The surface our binder covers is a ridge of exposed hydrophobic side chains, largely phenylalanines and prolines, flanked by arginines and by loops that mix polar and nonpolar residues. It belongs to our target, a flavodoxin-like domain-containing protein.

Here is the target's sequence: MRTLIIYDSLYGNTEKVAQIIGNTIGQKGEVEIVKVGDVKLETLGGIDLLVVGSPTQQFKPTAAMSSFLNNIPKKGLKGIKVAVFDTRLTQAEIDKTPPLSFFERIFGYAAQRLVKALKVKGGELILPGEGFFVKGMKGPLAEGEEERAEHWARQLFA

And here is our starting design, a minibinder of 67 residues: SEMEEKVDEAMELVKKLLKVFEKDPKEADKLVEEILKIKEEFDEESMDEFAAKTLKYPGLEKKDIEN

Every structure and binding effect we discuss is inferred by computation, and none has been observed in an experiment.

The binder's three helices gather around the target's F102, F103, I106 and F107. Acidic side chains pair with the target's R105 and R113, and a tail runs along the neighboring loops. In each round, a script makes a few substitutions in the best design so far, which we call the reference.

In round one, the binder with E45D and E66F is predicted to match the reference. Its position 45, in helix 3, has no lasting contact with the target in either form. In the tail, E66 lies against the target's Q57 and M137, whereas the phenylalanine lies against T56, Q58 and F59. One set of neighbors is apparently as good as the other, and we keep the starting design.

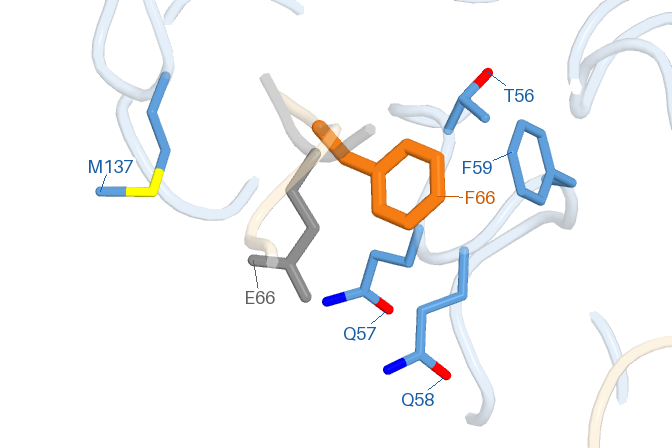
E66F is shown near the target's Q57, Q58, F59 and M137, with the old side chain gray, the new one orange and target residues blue. Dashes in these pictures mark polar contacts in a single prediction; only those that persist from model to model count as bonds in the text.

Round two brings F21Y, F50L and T54S, and their computed effect on binding is favorable. The tyrosine keeps an aromatic ring against the target's P98, P99 and F102, a natural pairing for prolines. The leucine gives up the target's I106 but holds F107, and the serine touches F103 and F107 as threonine does. Smaller side chains may let helix 3 settle more comfortably, though we cannot credit any one substitution. All three enter the reference.

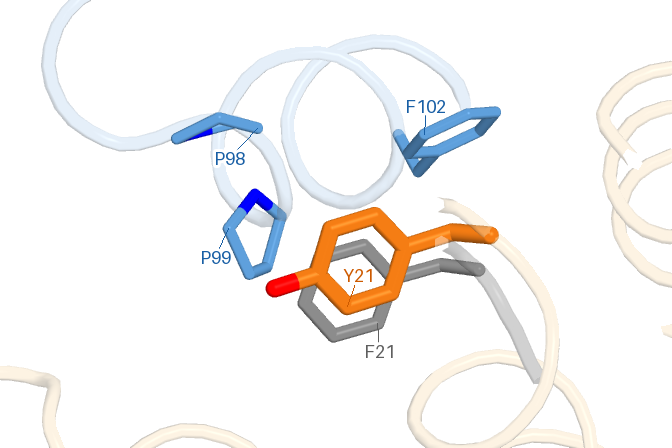
F21Y is shown with the target's P98, P99 and F102.

Now take L17Q, L18F and D64N in round three: predicted binding goes down sharply. In helix 1, glutamine still meets the target's F102, but offers a polar amide to a greasy ring. The new phenylalanine keeps the target's P99 and loses F103. In the tail, aspartate rests on the target's T97, while asparagine only grazes Q58. Poorer hydrophobic cover from helix 1 is a plausible cause, and we keep none of these.

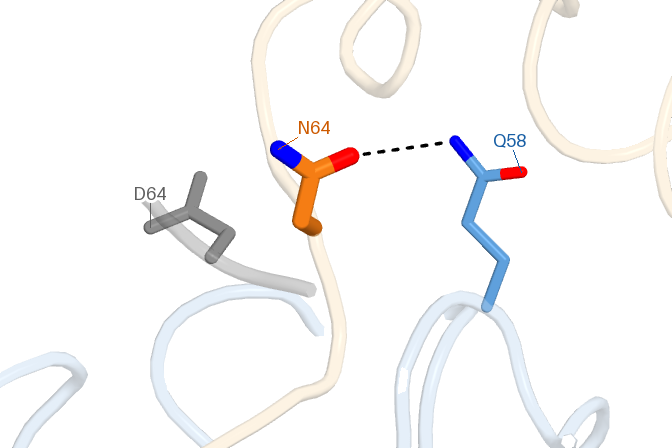
D64N is shown near the target's Q58, with the old binder laid onto the new pose.

Introduced in round four, L36Y and L55R give a lower modelled affinity. The binder's L36 sits against the target's I106, whereas tyrosine hardly reaches that residue or R105. The binder's L55 touches the target's Q58, F59 and F103; arginine hydrogen-bonds to Q58 but leaves both rings. The new bond probably cannot repay the lost packing, and both leucines stay.

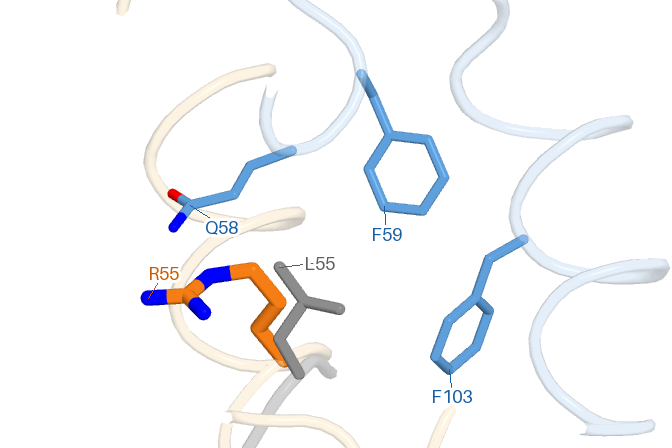
L55R is shown with the target's Q58, F59 and F103.

When E33K and E44K go into the reference in round five, predicted binding declines steeply. Beforehand, the binder's E33 brushes the target's R105, and its E44 rests against the target's R113. Afterward, the binder cannot be placed reliably, so we have no new contacts to read. Two charge reversals facing arginines may together create too much repulsion, but they need not share the cost equally. The reference stands.

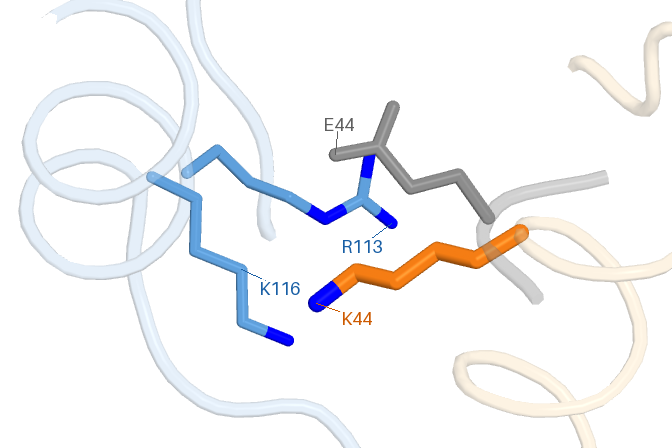
E44K is shown near the target's R113 and K116, with the variant laid onto the earlier design's pose.

In round six, the D48T and L60Y substitutions compromise predicted affinity. The binder's D48 forms a salt bridge with the target's R113, while uncharged threonine merely skims the target's K60. The tyrosine, in the binder's loop, keeps leucine's contact with the target's F103 and adds P99. Losing the aspartate's bridge may be the cost, even though the binder's E44 now pairs with that arginine. We set both aside.

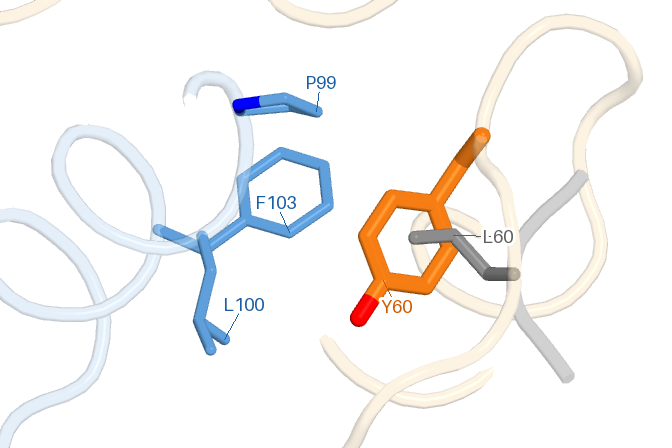
L60Y is shown with the target's P99, L100 and F103, with the old binder laid onto the new pose.

In round seven, the binder with L55F and I65V is expected to underperform the reference. Phenylalanine retains the target's Q58, F59 and F103 and adds F107. Valine gives up isoleucine's contact with the target's L100, settling against Q58 with a hydrogen bond between the backbones. With several contacts gained, the decline has no clear explanation here, and the reference is unchanged.

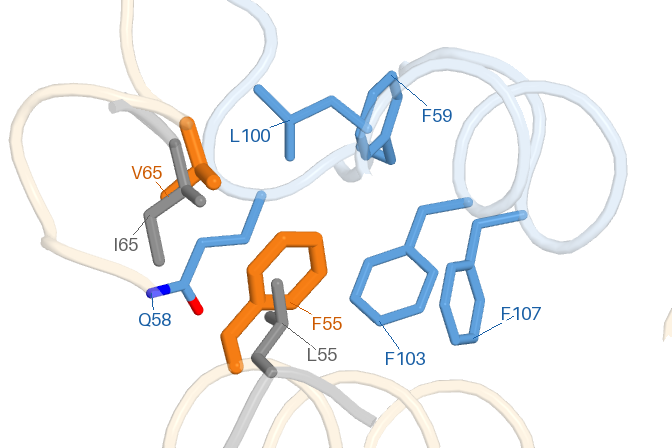
L55F and I65V are shown among the target's Q58, F59, L100, F103 and F107.

For E41K and A51I, in round eight, the predicted effect on binding is favorable. The binder's position 41 makes no persistent contact either way. Its A51 reaches only the target's F107, while isoleucine spans F59, K60 and F107. The larger hydrophobic side chain likely fills space between the target's helix and its loop, though the lysine could contribute indirectly. The binder's N67 also gains a hydrogen bond to the target's T87. We carry both substitutions forward.

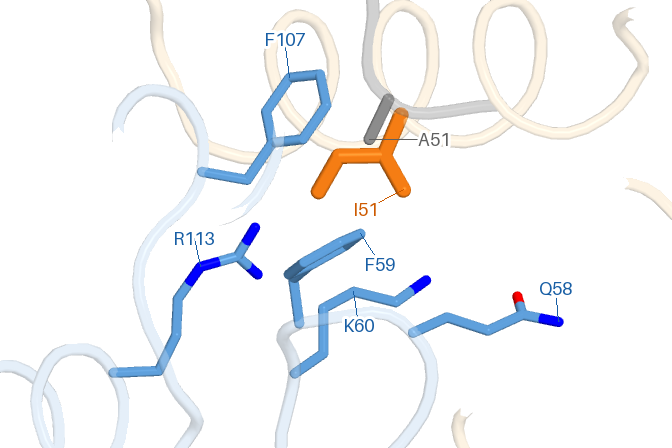
A51I is shown with the target's F59, K60 and F107.

Consider A28F and S54M in round nine: computed binding falls a long way. The phenylalanine touches the target's F102, as alanine does, and methionine adds the target's F59 to serine's F103 and F107. But the binder's D29 loses its salt bridge to the target's R105, and its V32 comes away from the target's F102 and R105. Bulk at these close positions may wedge helix 2 outward. We retain the small residues.

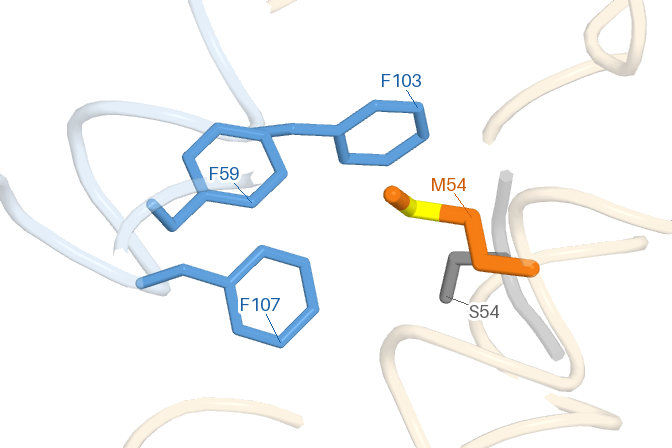
S54M is shown with the target's F59, F103 and F107.

Placed in helix 2 in round ten, D29L and V32N leave the predicted affinity badly compromised. Leucine trades the salt bridge with the target's R105 for contact with F102. Valine touches the target's F102, R105 and I106; asparagine drops R105 and hydrogen-bonds to the backbone of F102. The binder's L36 and K39 also lose the target's I106. This helix seems to need its charge at the edge and its nonpolar residue in the middle, so the reference stays.

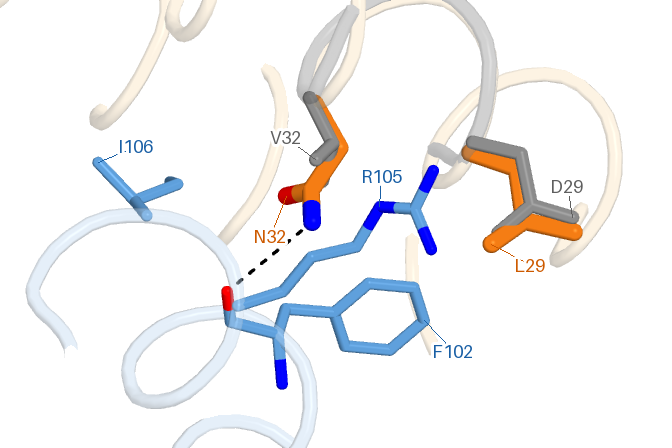
V32N and D29L are shown with the target's F102, R105 and I106.

When round eleven introduces L50M and L55I, modelled binding declines. Methionine meets the target's F107 just as leucine does. Isoleucine keeps the target's Q58 but loses F103, and elsewhere the binder's L18 and I65 let go of the target's P99 and L100, respectively. Isoleucine branches closer to the backbone than leucine, so shape may matter here as well as hydrophobicity. Neither substitution is kept.

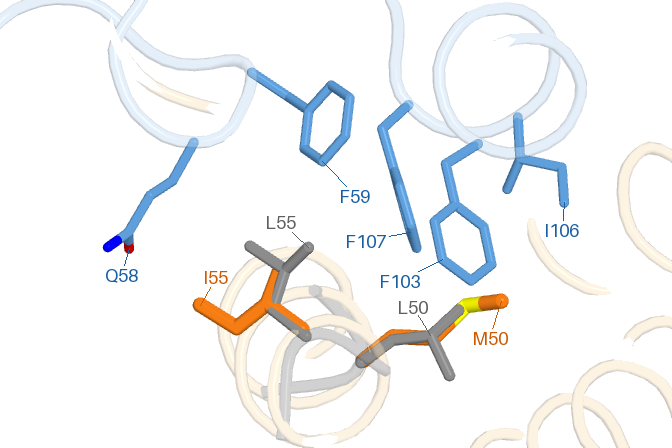
L55I and L50M are shown with the target's Q58, F103 and F107.

The D48E and I65M substitutions of round twelve reduce expected affinity. Glutamate preserves the charge, yet lies against the target's K60 and abandons the bridge to R113. Methionine keeps the target's Q58 and L100 and adds F59. Both replacements of the binder's D48 thus break the same bridge, suggesting that aspartate's length matters along with its charge, although neither is tested alone. The reference holds.

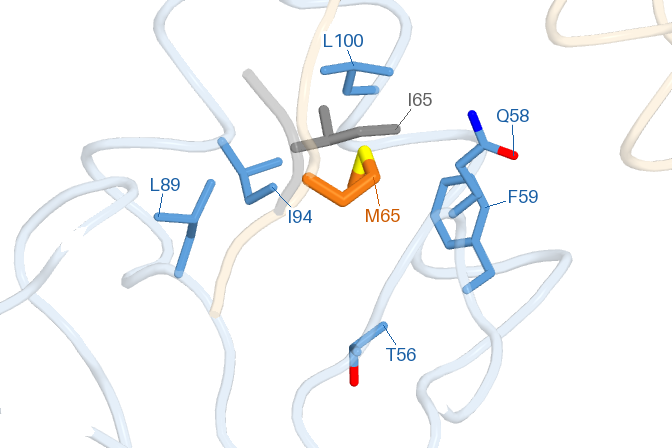
I65M is shown with the target's Q58, F59 and L100.

In round thirteen, the binder with K39Y and P58A is predicted to outbind the reference. Lysine touches the target's I106, and tyrosine covers both I106 and F107. The binder's P58 has no stable contact, whereas alanine meets the target's F103. Each substitution extends the cover over the hydrophobic ridge, and removing a proline may also steady helix 3. Either could account for the gain, and both join the reference.

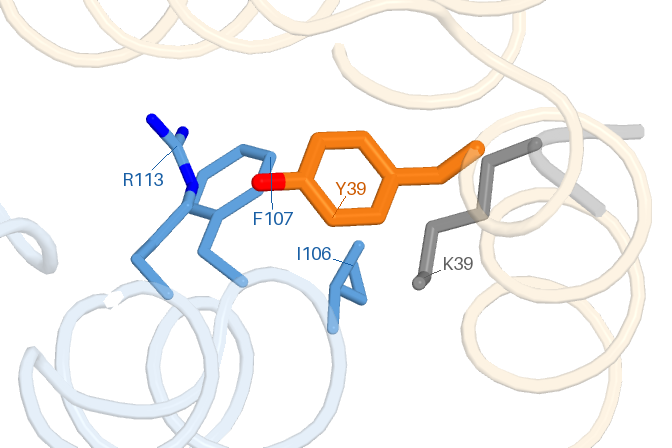
K39Y is shown with the target's I106, F107 and R113.

Round fourteen pairs E44K with L60V, and the computed effect on binding is essentially nil. The glutamate only grazes the target's R113, and lysine puts a like charge beside it. Valine holds the target's L100 but loses F103. New hydrogen bonds, including one from the binder's Y39 to the target's R113, may compensate. This casts suspicion on E33K in round five, though the surrounding design differs. We stay with the reference.

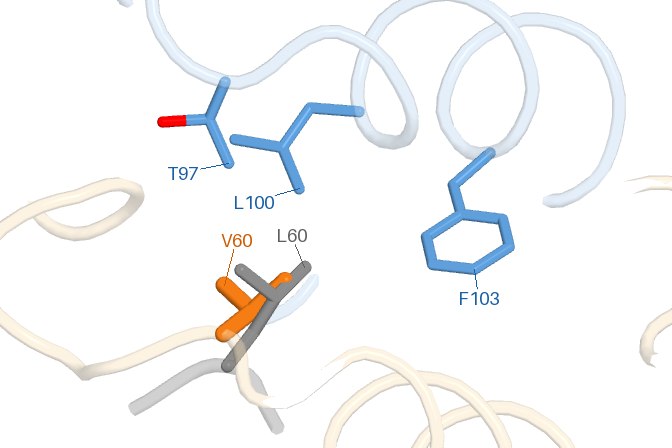
L60V is shown with the target's T97, L100 and F103.

Take I51D and L55S in round fifteen: predicted binding drops dramatically. Aspartate loses isoleucine's contact with the target's Q58 and gains a salt bridge to R113, but remains against F59 and F107. Serine makes only glancing contact where leucine presses on the target's Q58 and F103. Stripping water from a carboxylate beside aromatic rings is costly, and together with the lost packing this probably outweighs the bridge. We discard both.

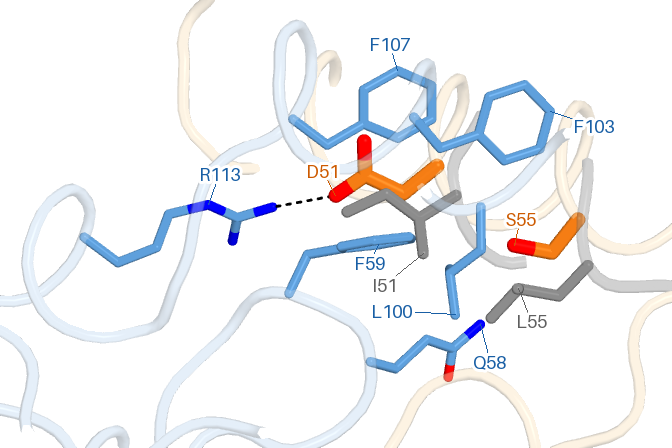
I51D and L55S are shown with the target's Q58, F59, F103, F107 and R113.

Introduced in round sixteen, S54T and I65L leave modelled affinity roughly conserved. Threonine touches the target's F103 and F107 just as serine does, suggesting that either small residue fits. Leucine keeps the target's Q58 and L100, adding F59 and a backbone hydrogen bond to Q58. Meanwhile the binder's V14 and L55 lose the target's F103, so gains and losses may cancel. The reference remains.

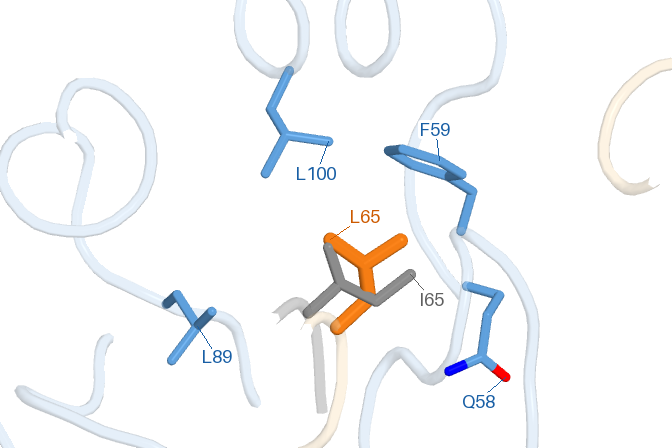
I65L is shown with the target's Q58, F59, L89 and L100.

When E33D and L60F enter in round seventeen, predicted binding holds steady. The shorter acid loses an already faint contact with the target's R105. Phenylalanine keeps leucine's hold on the target's L100 and F103 and adds T97 and P99, with no evident benefit. This loop position seems to accept hydrophobic residues of several sizes. We leave the reference as it is.

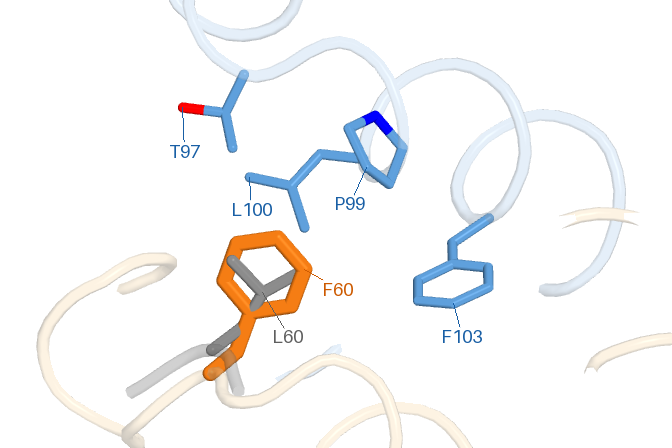
L60F is shown with the target's T97, P99, L100 and F103.

Our best design is therefore the one from round thirteen, carrying F21Y, K39Y, E41K, F50L, A51I, T54S and P58A. It is predicted to bind far better than the start, and its interface is modelled with confidence.

Here is its sequence: SEMEEKVDEAMELVKKLLKVYEKDPKEADKLVEEILKIYEKFDEESMDELIAKSLKYAGLEKKDIEN

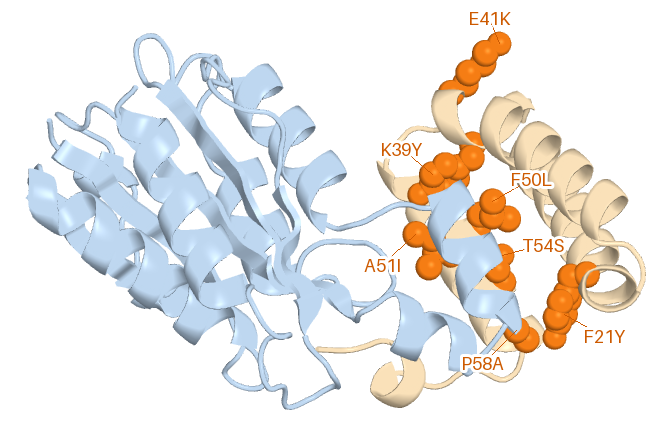
The whole final complex is shown with the target pale blue, the binder pale orange and the side chains that differ from the start as orange spheres.

So what does this target want? Our substitutions come in groups, so lessons about single positions are inferences. Above all, the predictions favor close nonpolar cover of the target's F102, F103, I106 and F107. The binder supplies it through L17, L18, V32, L36, L50, I51 and L55, with aromatic rings at 21 and 39 and small residues at 28, 54 and 58. At the edges, they favor aspartates at binder positions 29 and 48, paired with the target's R105 and R113. The binder's positions 60 and 66 appear more forgiving.

The predictions discourage polar replacements in the hydrophobic center, bulk at binder positions 28 and 54, and reversing both charges at 33 and 44. Every variant that replaces the binder's L55 also fares worse. They favor a well-fitted hydrophobic face with its two salt bridges intact over extra polar contacts bought at the expense of that fit.